Target, an Abi family protein from Lactococcus (possibly a single domain): MAKVYKKFKSLDEQLDYLHEEKNIYFQKREDAKRMLLDHNYYNIISCGKIKFAEDIVNNHHQYQKSLLEEWYEYFLKDCQVSEYLMSNLIEFERIINSRTSYYVGKLIQGTFSSNLLNSNEKNELYMLIRSADISNLPSYSGKETWKYITKMSFGQMRQVLFWLLNNKPEIFELIFFDYSFITEKNDQQIKRLDNIILLRNFLFHFTPLSIYLGFSKRRDGTYRNKYRKEAVKFIFELKKDDSIHSDLKIIIKNANKFNKLKNKNKKNSQGLSQD

Starting design, a 65-residue minibinder: GISDEELDRLFRELEEVFDLALQKKSKKTVMKFMERILRRFVDRGVISEEEMEELMRRFREYLKR

Here is the predicted structure of the unmutated complex.
């Protein structure tokens, strides 16, 4: 069945839709239009849905009467917490990038006290770094390895880190030596890292933290945010700020409530097919 | 097994991380981390069990200073 694409709506049409379909009012139309123009209708509404949805009937969220100003204030709270987490994520990425550059350089140069890389492993790692095709550098030739690693995106670096986890797990653990969250469970290391990278990708594309926590759907169709919540808590704990902590708790609480709402609706739908 | 020179070099390479870890973590936590790292080197056949025990002894002596 072909996907039905949503029609573009003017700011006035967006406000009319919010009133008619989501029971959302506003005090002054021009102020409301400015909120939607400056902060993207989708981001405000998707974020607020996590807090303000009361029920789900026939796959549609139900809302009590509310003011757009209330949705906007919640969105601004999410933005503040998200920006704080982004600061911690930048520092984390910089640290891991620097350490990966250092230790992969040591592996390639053969300066570790034993020949840790066999010829096949050397070729695999060489091809992996070369395939990143770093802008403003010539094709990787096996020289100045640290220079190529330092220019990788987090996603490119993740591929190197995954290779290390599979082939040189001792080096992976050296890179994360003071991040026990990453290293303490051998069967969870890449999953935990991937949830941090996903968090980074959400926030740097200006997707609200509430969405990251509230729309974590598993393969079995249930909504669970345990691993995403762990990633958020880990990043927050890297450099705590008590002034943000209470707002973070509220965002987590609302995301948990929303997950329960989504899961309750899923069970009811499955129950209707019992004959 | 590795030579005495290689064992000494491995100790010096790991000492760097050991010192940095001690800035943020307890002595007990860092020793547990070092044990886990050295176990991986043993499991991969890079060092023997005896060489691992010697490196652990050196790290314990390092903590006394």
């Amino acid at each position: 069945m072909a996907k039905v694409y949503k029609k573009f709506k003017s700011l006035d049409e967006q406000l009319d839709y919010l009133h008619e379909e989501k029971n959302i009012y506003f005090q002054k139309r021009e102020d409301a239009k400015r909120m939607l123009l400056d902060h993207n209708y989708y981001n405000i509404i998707s974020c607020g849905k996590i807090k303000f949805a009361e029920d789900i009937v026939n796959n549609h969220h139900q809302y009590q009467k509310s003011l757009l100003e209330e949705w906007y204030e919640y969105f601004l709270k999410d933005c503040q917490v998200s920006e704080y987490l982004m600061s911690n994520l930048i520092e984390f990425e910089r640290i891991i990038n620097s350490r990966t550059s250092y230790y992969v350089g040591k592996l390639i140069q053969g300066t570790f006290s034993s020949n840790l890389l066999n010829s096949n492993e050397k070729n695999e790692l060489y091809m992996l770094i070369r395939s990143a095709d770093i802008s403003n550098l010539p094709s990787y030739s096996g020289k100045e390895t640290w220079k190529y690693i330092t220019k990788m995106s987090f996603g490119q670096m993740r591929q190197v880190l995954f290779w290390l986890l599979n082939n040189k797990p001792e080096i992976f653990e050296l890179i994360f030596f003071d991040y026990s969250f990453i290293t303490e469970k051998n069967d969870q290391q890449i999953k935990r890292l991937d949830n941090i990278i996903l968090l980074r990708n959400f926030l740097f594309h200006f997707t609200p933290l509430s969405i990251y926590l509230g729309f974590s759907k598993r393969r079995d169709g249930t909504y669970r945010n345990k691993y995403r919540k762990e990633a958020v808590k880990f990043i927050f704990e890297l450099k705590k700020d008590d002034s943000i902590h209470s707002d973070l708790k509220i965002i987590i609480k609302n995301a948990n409530k929303f997950n329960k709402l989504k899961n309750k609706n899923k069970k009811n739908s499955q129950g209707l097919s019992q004959d | 097994g590795i030579s005495d020179e290689e064992l000494d070099r491995l100790f010096r390479e790991l000492e760097e991380v050991f010192d940095l870890a001690l800035q943020k973590k307890s002595k007990k936590t860092v020793m547990k981390f070092m044990e886990r790292i050295l176990r991986r080197f043993v499991d991969r056949g890079v060092i023997s069990e005896e060489e691992m025990e010697e490196l652990m002894r050196r790290f314990r002596e390092y903590l006394k200073r």

The site comprised two helical stretches of the target, one bearing Tyr102 and Lys106 and the other Pro169, Glu170, Glu173 and Leu174, along with loop residues including Phe112, Ser114, Leu116 and Phe177. The binder's first helix lay against target Tyr102, Phe112, Leu174 and Phe177, while its second presented three arginines to the region around the acidic Glu170 and Glu173. Nothing here was measured: every structure and every effect is a prediction. Each round mutated the template, meaning the best design up to that point, and was compared with it.

Round 1 combined E6D, E13S and R40L. In the first helix, Glu6 had no stable contact and Glu13 rested on target Phe112. In the second, Arg40 lay against target Pro169, Glu170 and Glu173, forming a salt bridge with Glu173 and a hydrogen bond with Asn186. The predicted effect was positive, and the variant became the template. Asp6 and Ser13 gained hydrogen bonds to target Ser114 and Lys106, respectively, with Ser13 still touching Phe112, and binder Arg9 picked up target Thr111. Leu40 gave up the arginine's polar interactions but stayed against the two glutamates. The short polar side chains may have suited their partners better, although no mutation could be credited individually.

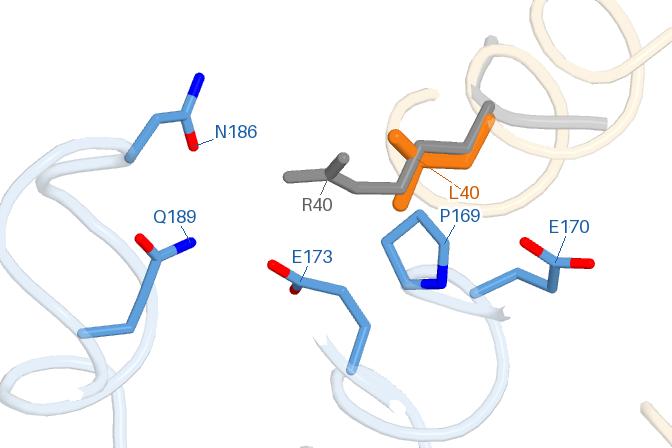
R40L beside target Pro169, Glu170, Glu173 and Asn186, with the old side chain gray, the new one orange and target residues blue. Only one of the repeated predictions is pictured each time, with dashes for its possible hydrogen bonds; the text follows the consensus of the predictions, so the two can differ.

Round 2 tested E16F. Glu16, in the first helix, leaned on target Tyr102, hydrogen-bonded to it and formed a salt bridge with target Lys106. The mutation was computed to be unfavorable and was discarded. The variant could not be placed reliably on the target, so its contacts were unknown. Phenylalanine can form neither of the glutamate's polar interactions, which was a plausible cause.

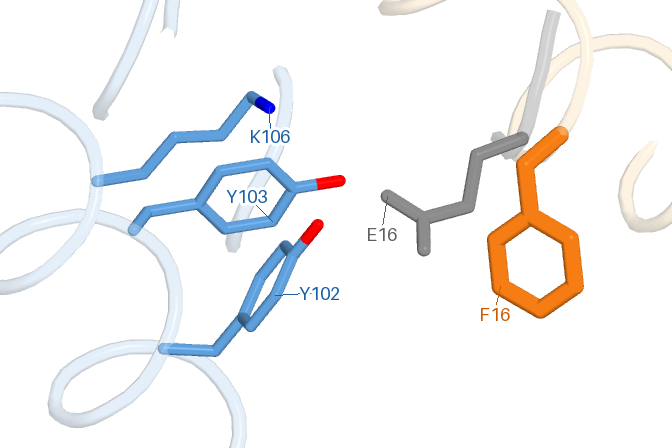
E16F with target Tyr102, Tyr103 and Lys106.

Round 3 paired L10F with K25R. Leu10, in the first helix, only grazed target Phe112, and Lys25, in the following loop, had no lasting partner. This variant was inferior by the score, leaving the template unchanged. Its binding mode was uncertain. An aromatic ring at position 10 may have crowded the target loop, but an effect of Arg25 could not be excluded.

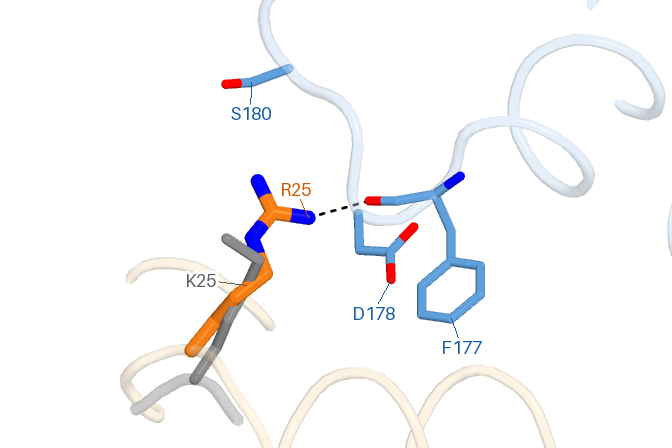
K25R near target Phe177, Asp178 and Ser180.

In round 4, S13P and F41L replaced a serine that contacted target Lys106 and Phe112 and a second-helix phenylalanine that lay on target Leu116 and Glu170. Predicted binding was weaker, and neither mutation was kept. No dependable arrangement of the complex emerged. Proline removes the serine hydroxyl and tends to disrupt a helix, while leucine offers less surface than phenylalanine, so either could have been responsible.

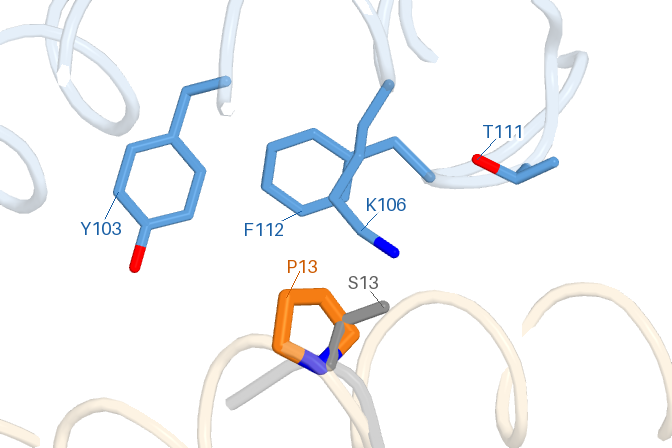
S13P with target Tyr103, Lys106, Thr111 and Phe112.

Round 5 introduced A21I and K25H. Ala21, late in the first helix, touched target Phe177, whereas Lys25 had no consistent contact. The pair was predicted to be tolerated, with essentially no change, and the template was retained. Ile21 still met Phe177, and His25 found no regular partner. There was evidently room for more than a methyl group at position 21, though this combination gained nothing from it.

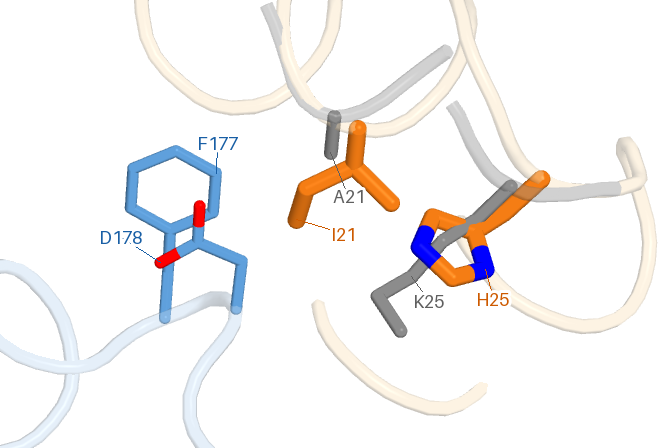
A21I and K25H near target Phe177 and Asp178.

Round 6 changed the same alanine beside target Phe177 with A21M alone. The mutation was predicted to be advantageous and was carried forward. Met21 had the same partner as alanine and isoleucine, so the contacts alone did not explain the gain. Methionine's long, flexible side chain may have fitted the aromatic ring better than either a methyl group or a branched chain.

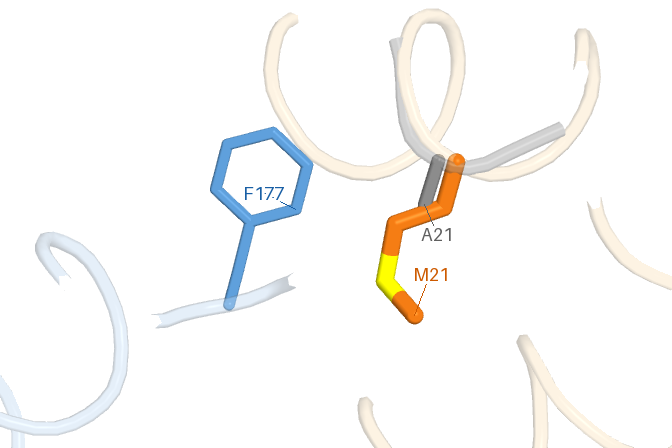
A21M beside target Phe177.

Round 7 made two mutations in the first helix, R9E and L20Y. Arg9 hydrogen-bonded to the backbone of target Gly110 and lay along Thr111 and Phe112, while Leu20 contacted target Phe177. The predicted effect was negative, and both were dropped. Glu9 retained only Thr111, whereas Tyr20 stayed on Phe177. Elsewhere, binder Glu16 lost its salt bridge to target Lys106, and binder Leu40 lost touch with target Pro169. A carboxylate cannot donate a hydrogen bond to a backbone carbonyl as arginine can, which may have contributed, but the bulkier tyrosine could also have shifted the binder.

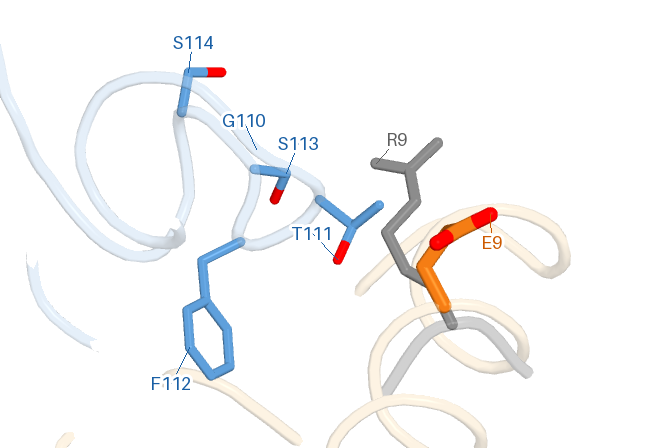
R9E along the target loop from Gly110 to Ser114.

Round 8 applied R36K and R44Q to the second helix, where Arg36 formed a salt bridge with target Glu173 and Arg44 touched target Pro169. The variant was about level by the score and was not adopted. Lys36 preserved the salt bridge, added close contact with Glu173 and hydrogen-bonded to the backbone of target Thr183. Gln44 exchanged Pro169 for contact with target Glu170 and a hydrogen bond to target Lys168. These rearrangements were either minor or offset each other.

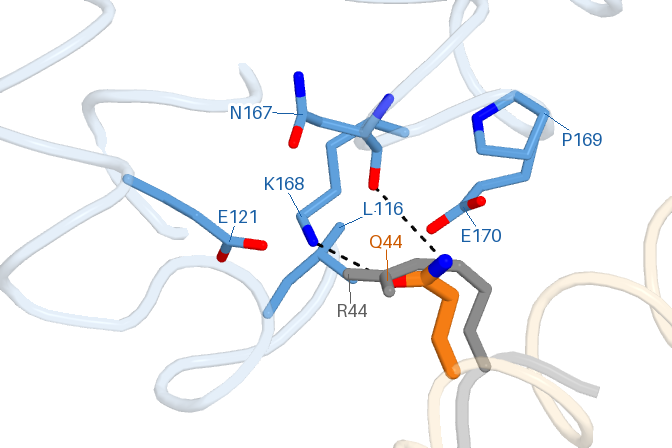
R44Q with target Asn167, Lys168, Pro169 and Glu170.

Round 9 examined D6L, replacing the aspartate that hydrogen-bonded to target Ser114. Predicted binding was weaker, so Asp6 remained. Leu6 rested against target Ser113 and made no hydrogen bond. As this was the only mutation, it suggested that this serine-bearing part of the loop was better matched by a short polar side chain than by a hydrophobic one.

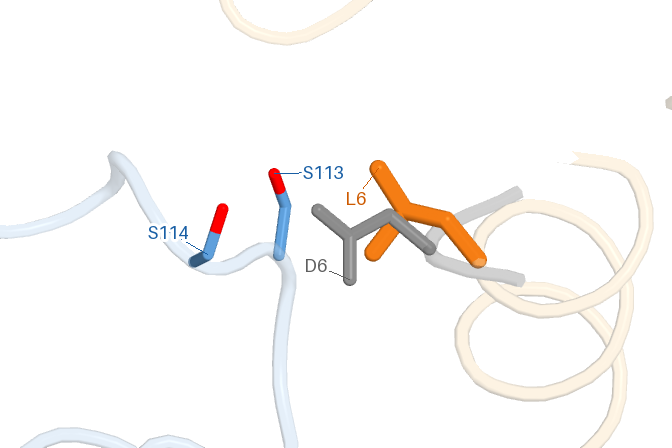
D6L beside target Ser113 and Ser114.

Round 10 tested L10Y at a leucine that now sat against target Phe112. The mutation was predicted to be severely damaging and was rejected. The position of the binder could no longer be assigned with confidence. Together with the earlier variant containing Phe10, this suggested that an aromatic ring was too bulky this close to the target loop.

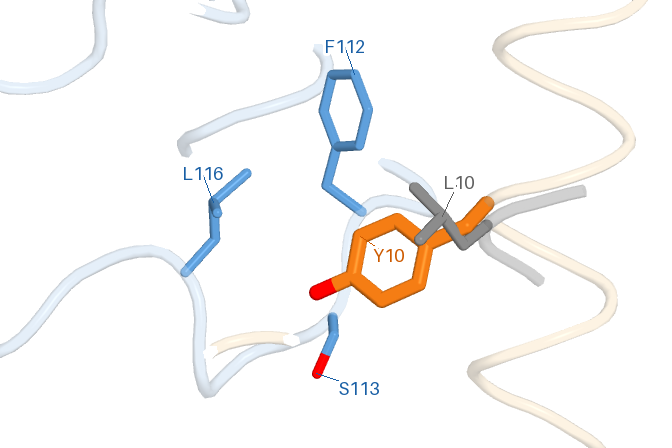
L10Y with target Phe112, Ser113 and Leu116.

Round 11 combined I37V and V46S. Ile37, in the second helix, contacted target Glu173 and Leu174, and Val46, in the loop after it, contacted target Leu116. The combination was computed to be favorable and became the template. Val37 kept only Leu174, and Ser46 merely brushed target Leu116, Lys168 and Glu170. A backbone-to-backbone hydrogen bond also appeared between binder Leu10 and target Phe112. The smaller side chains may have let the binder settle differently against that loop, although their contributions were not separated.

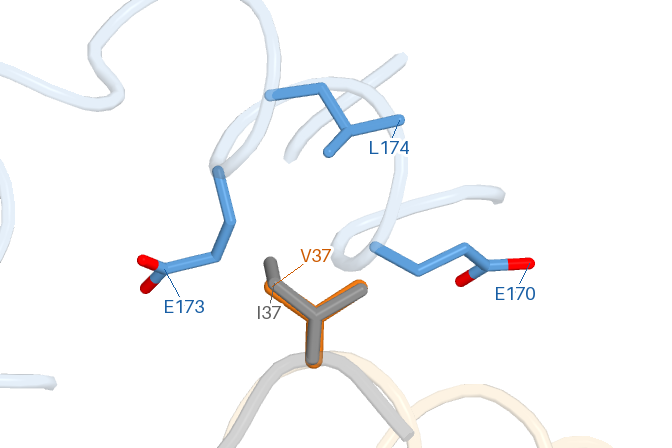
I37V with target Glu170, Glu173 and Leu174.

Round 12 paired R36K with Y62A. Arg36 still formed its salt bridge to target Glu173, and Tyr62, in the third helix, had no persistent target contact. The variant was superior by the score, and both mutations were kept. Lys36 again lay against Glu173, retained the salt bridge and reached the backbone of target Thr183, while Ala62 stayed out of the interface. Those added interactions may have helped, but they had brought no net gain in round 8, so an indirect effect of Ala62 remained possible.

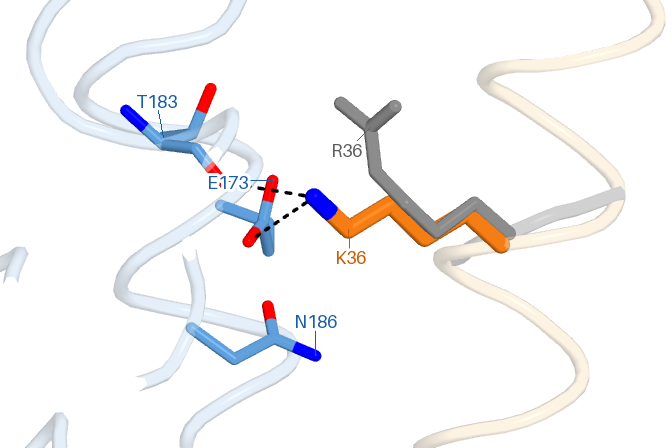
R36K with target Glu173, Thr183 and Asn186.

Round 13 introduced L10P and L40K. Leu10 shared the backbone hydrogen bond with target Phe112, and Leu40 covered target Pro169, Glu170 and Glu173. The predicted effect was strongly negative, and the template stood. No trustworthy pose was obtained. Proline could have distorted the first helix where its backbone met the target, and lysine may have fitted less well than leucine despite the nearby acids. The damage could not be apportioned between them.

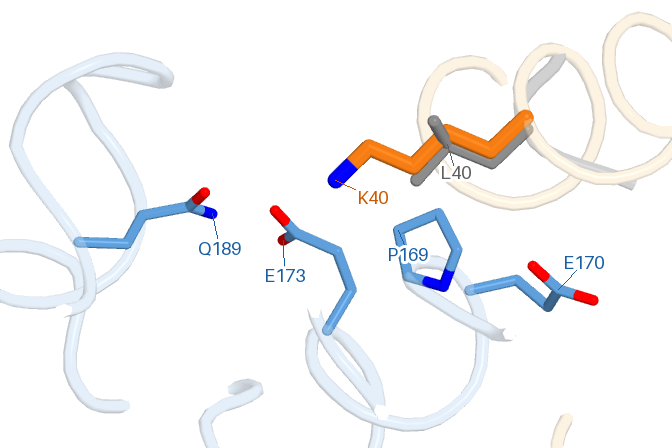
L40K, laid onto the template's pose, with target Pro169, Glu170 and Glu173.

In round 14, L14M and E16Q altered two first-helix residues, a leucine in contact with target Leu174 and the glutamate that rested on and hydrogen-bonded to target Tyr102. The pair was computed to be unfavorable and was set aside. Met14 had no stable contact, and Gln16 kept the hydrogen bond but no longer lay against the tyrosine. Binder Val37 gained a contact with target Glu170. Looser packing at either mutated position, or the loss of negative charge near target Lys106, could have accounted for the decline.

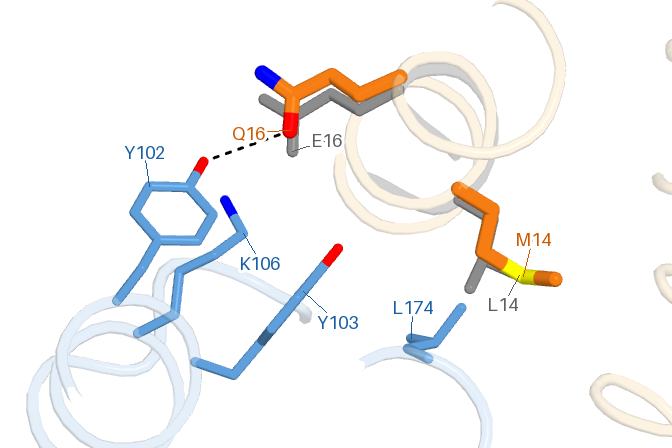
L14M and E16Q with target Tyr102, Lys106 and Leu174.

Round 15 combined R44Q with L55F. Arg44 hydrogen-bonded to the backbone of target Asn167 and touched Pro169, whereas Leu55, in the third helix, had no regular target contact. Predicted binding was essentially unchanged, and the template was retained. As in round 8, Gln44 engaged target Lys168 and Glu170. Phe55 remained outside the interface, and binder Arg9 gained contact with target Thr111. One set of polar interactions at position 44 appeared able to substitute for another.

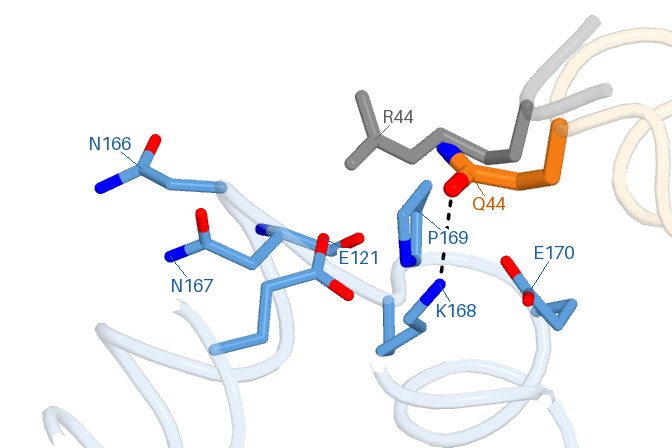
R44Q with target Asn167, Lys168, Pro169 and Glu170.

The best design overall was the template from round 12, carrying E6D, E13S, A21M, R36K, I37V, R40L, V46S and Y62A. It was far superior to the starting design by the score, and its interface was predicted with confidence.

Final design: GISDEDLDRLFRSLEEVFDLMLQKKSKKTVMKFMEKVLRLFVDRGSISEEEMEELMRRFREALKR

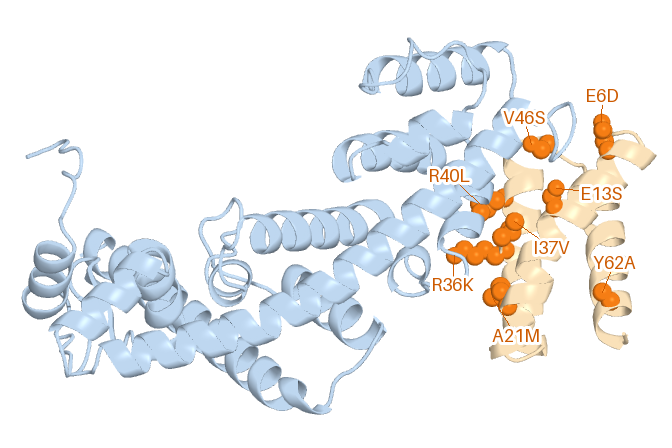
The whole final complex, with the target pale blue, the binder pale orange and side chains that differ from the start shown as orange spheres.

For this target, the predictions favored a hydrophobic center bordered by polar contacts. Binder Leu14, Val17 and Val37 met target Leu174, and binder Val17, Leu20, Met21 and Phe33 surrounded target Phe177, with methionine the preferred residue tried at position 21. Binder Leu40 covered target Pro169, Glu170 and Glu173, and binder Phe41 reached target Leu116. Around this center, the favored design placed short polar residues at positions 6 and 13 for target Ser114 and Lys106, glutamate at 16 for target Tyr102, and a positive side chain at 36 for target Glu173. Leucine was favored at position 10, where the backbone bonded to target Phe112, while position 44 appeared to accept arginine or glutamine. The predictions argued most directly against tyrosine at 10, phenylalanine at 16 and leucine at 6. Phenylalanine at 10, proline in the first helix, glutamate at 9 and lysine at 40 were also disfavored, though each was tested only alongside another mutation.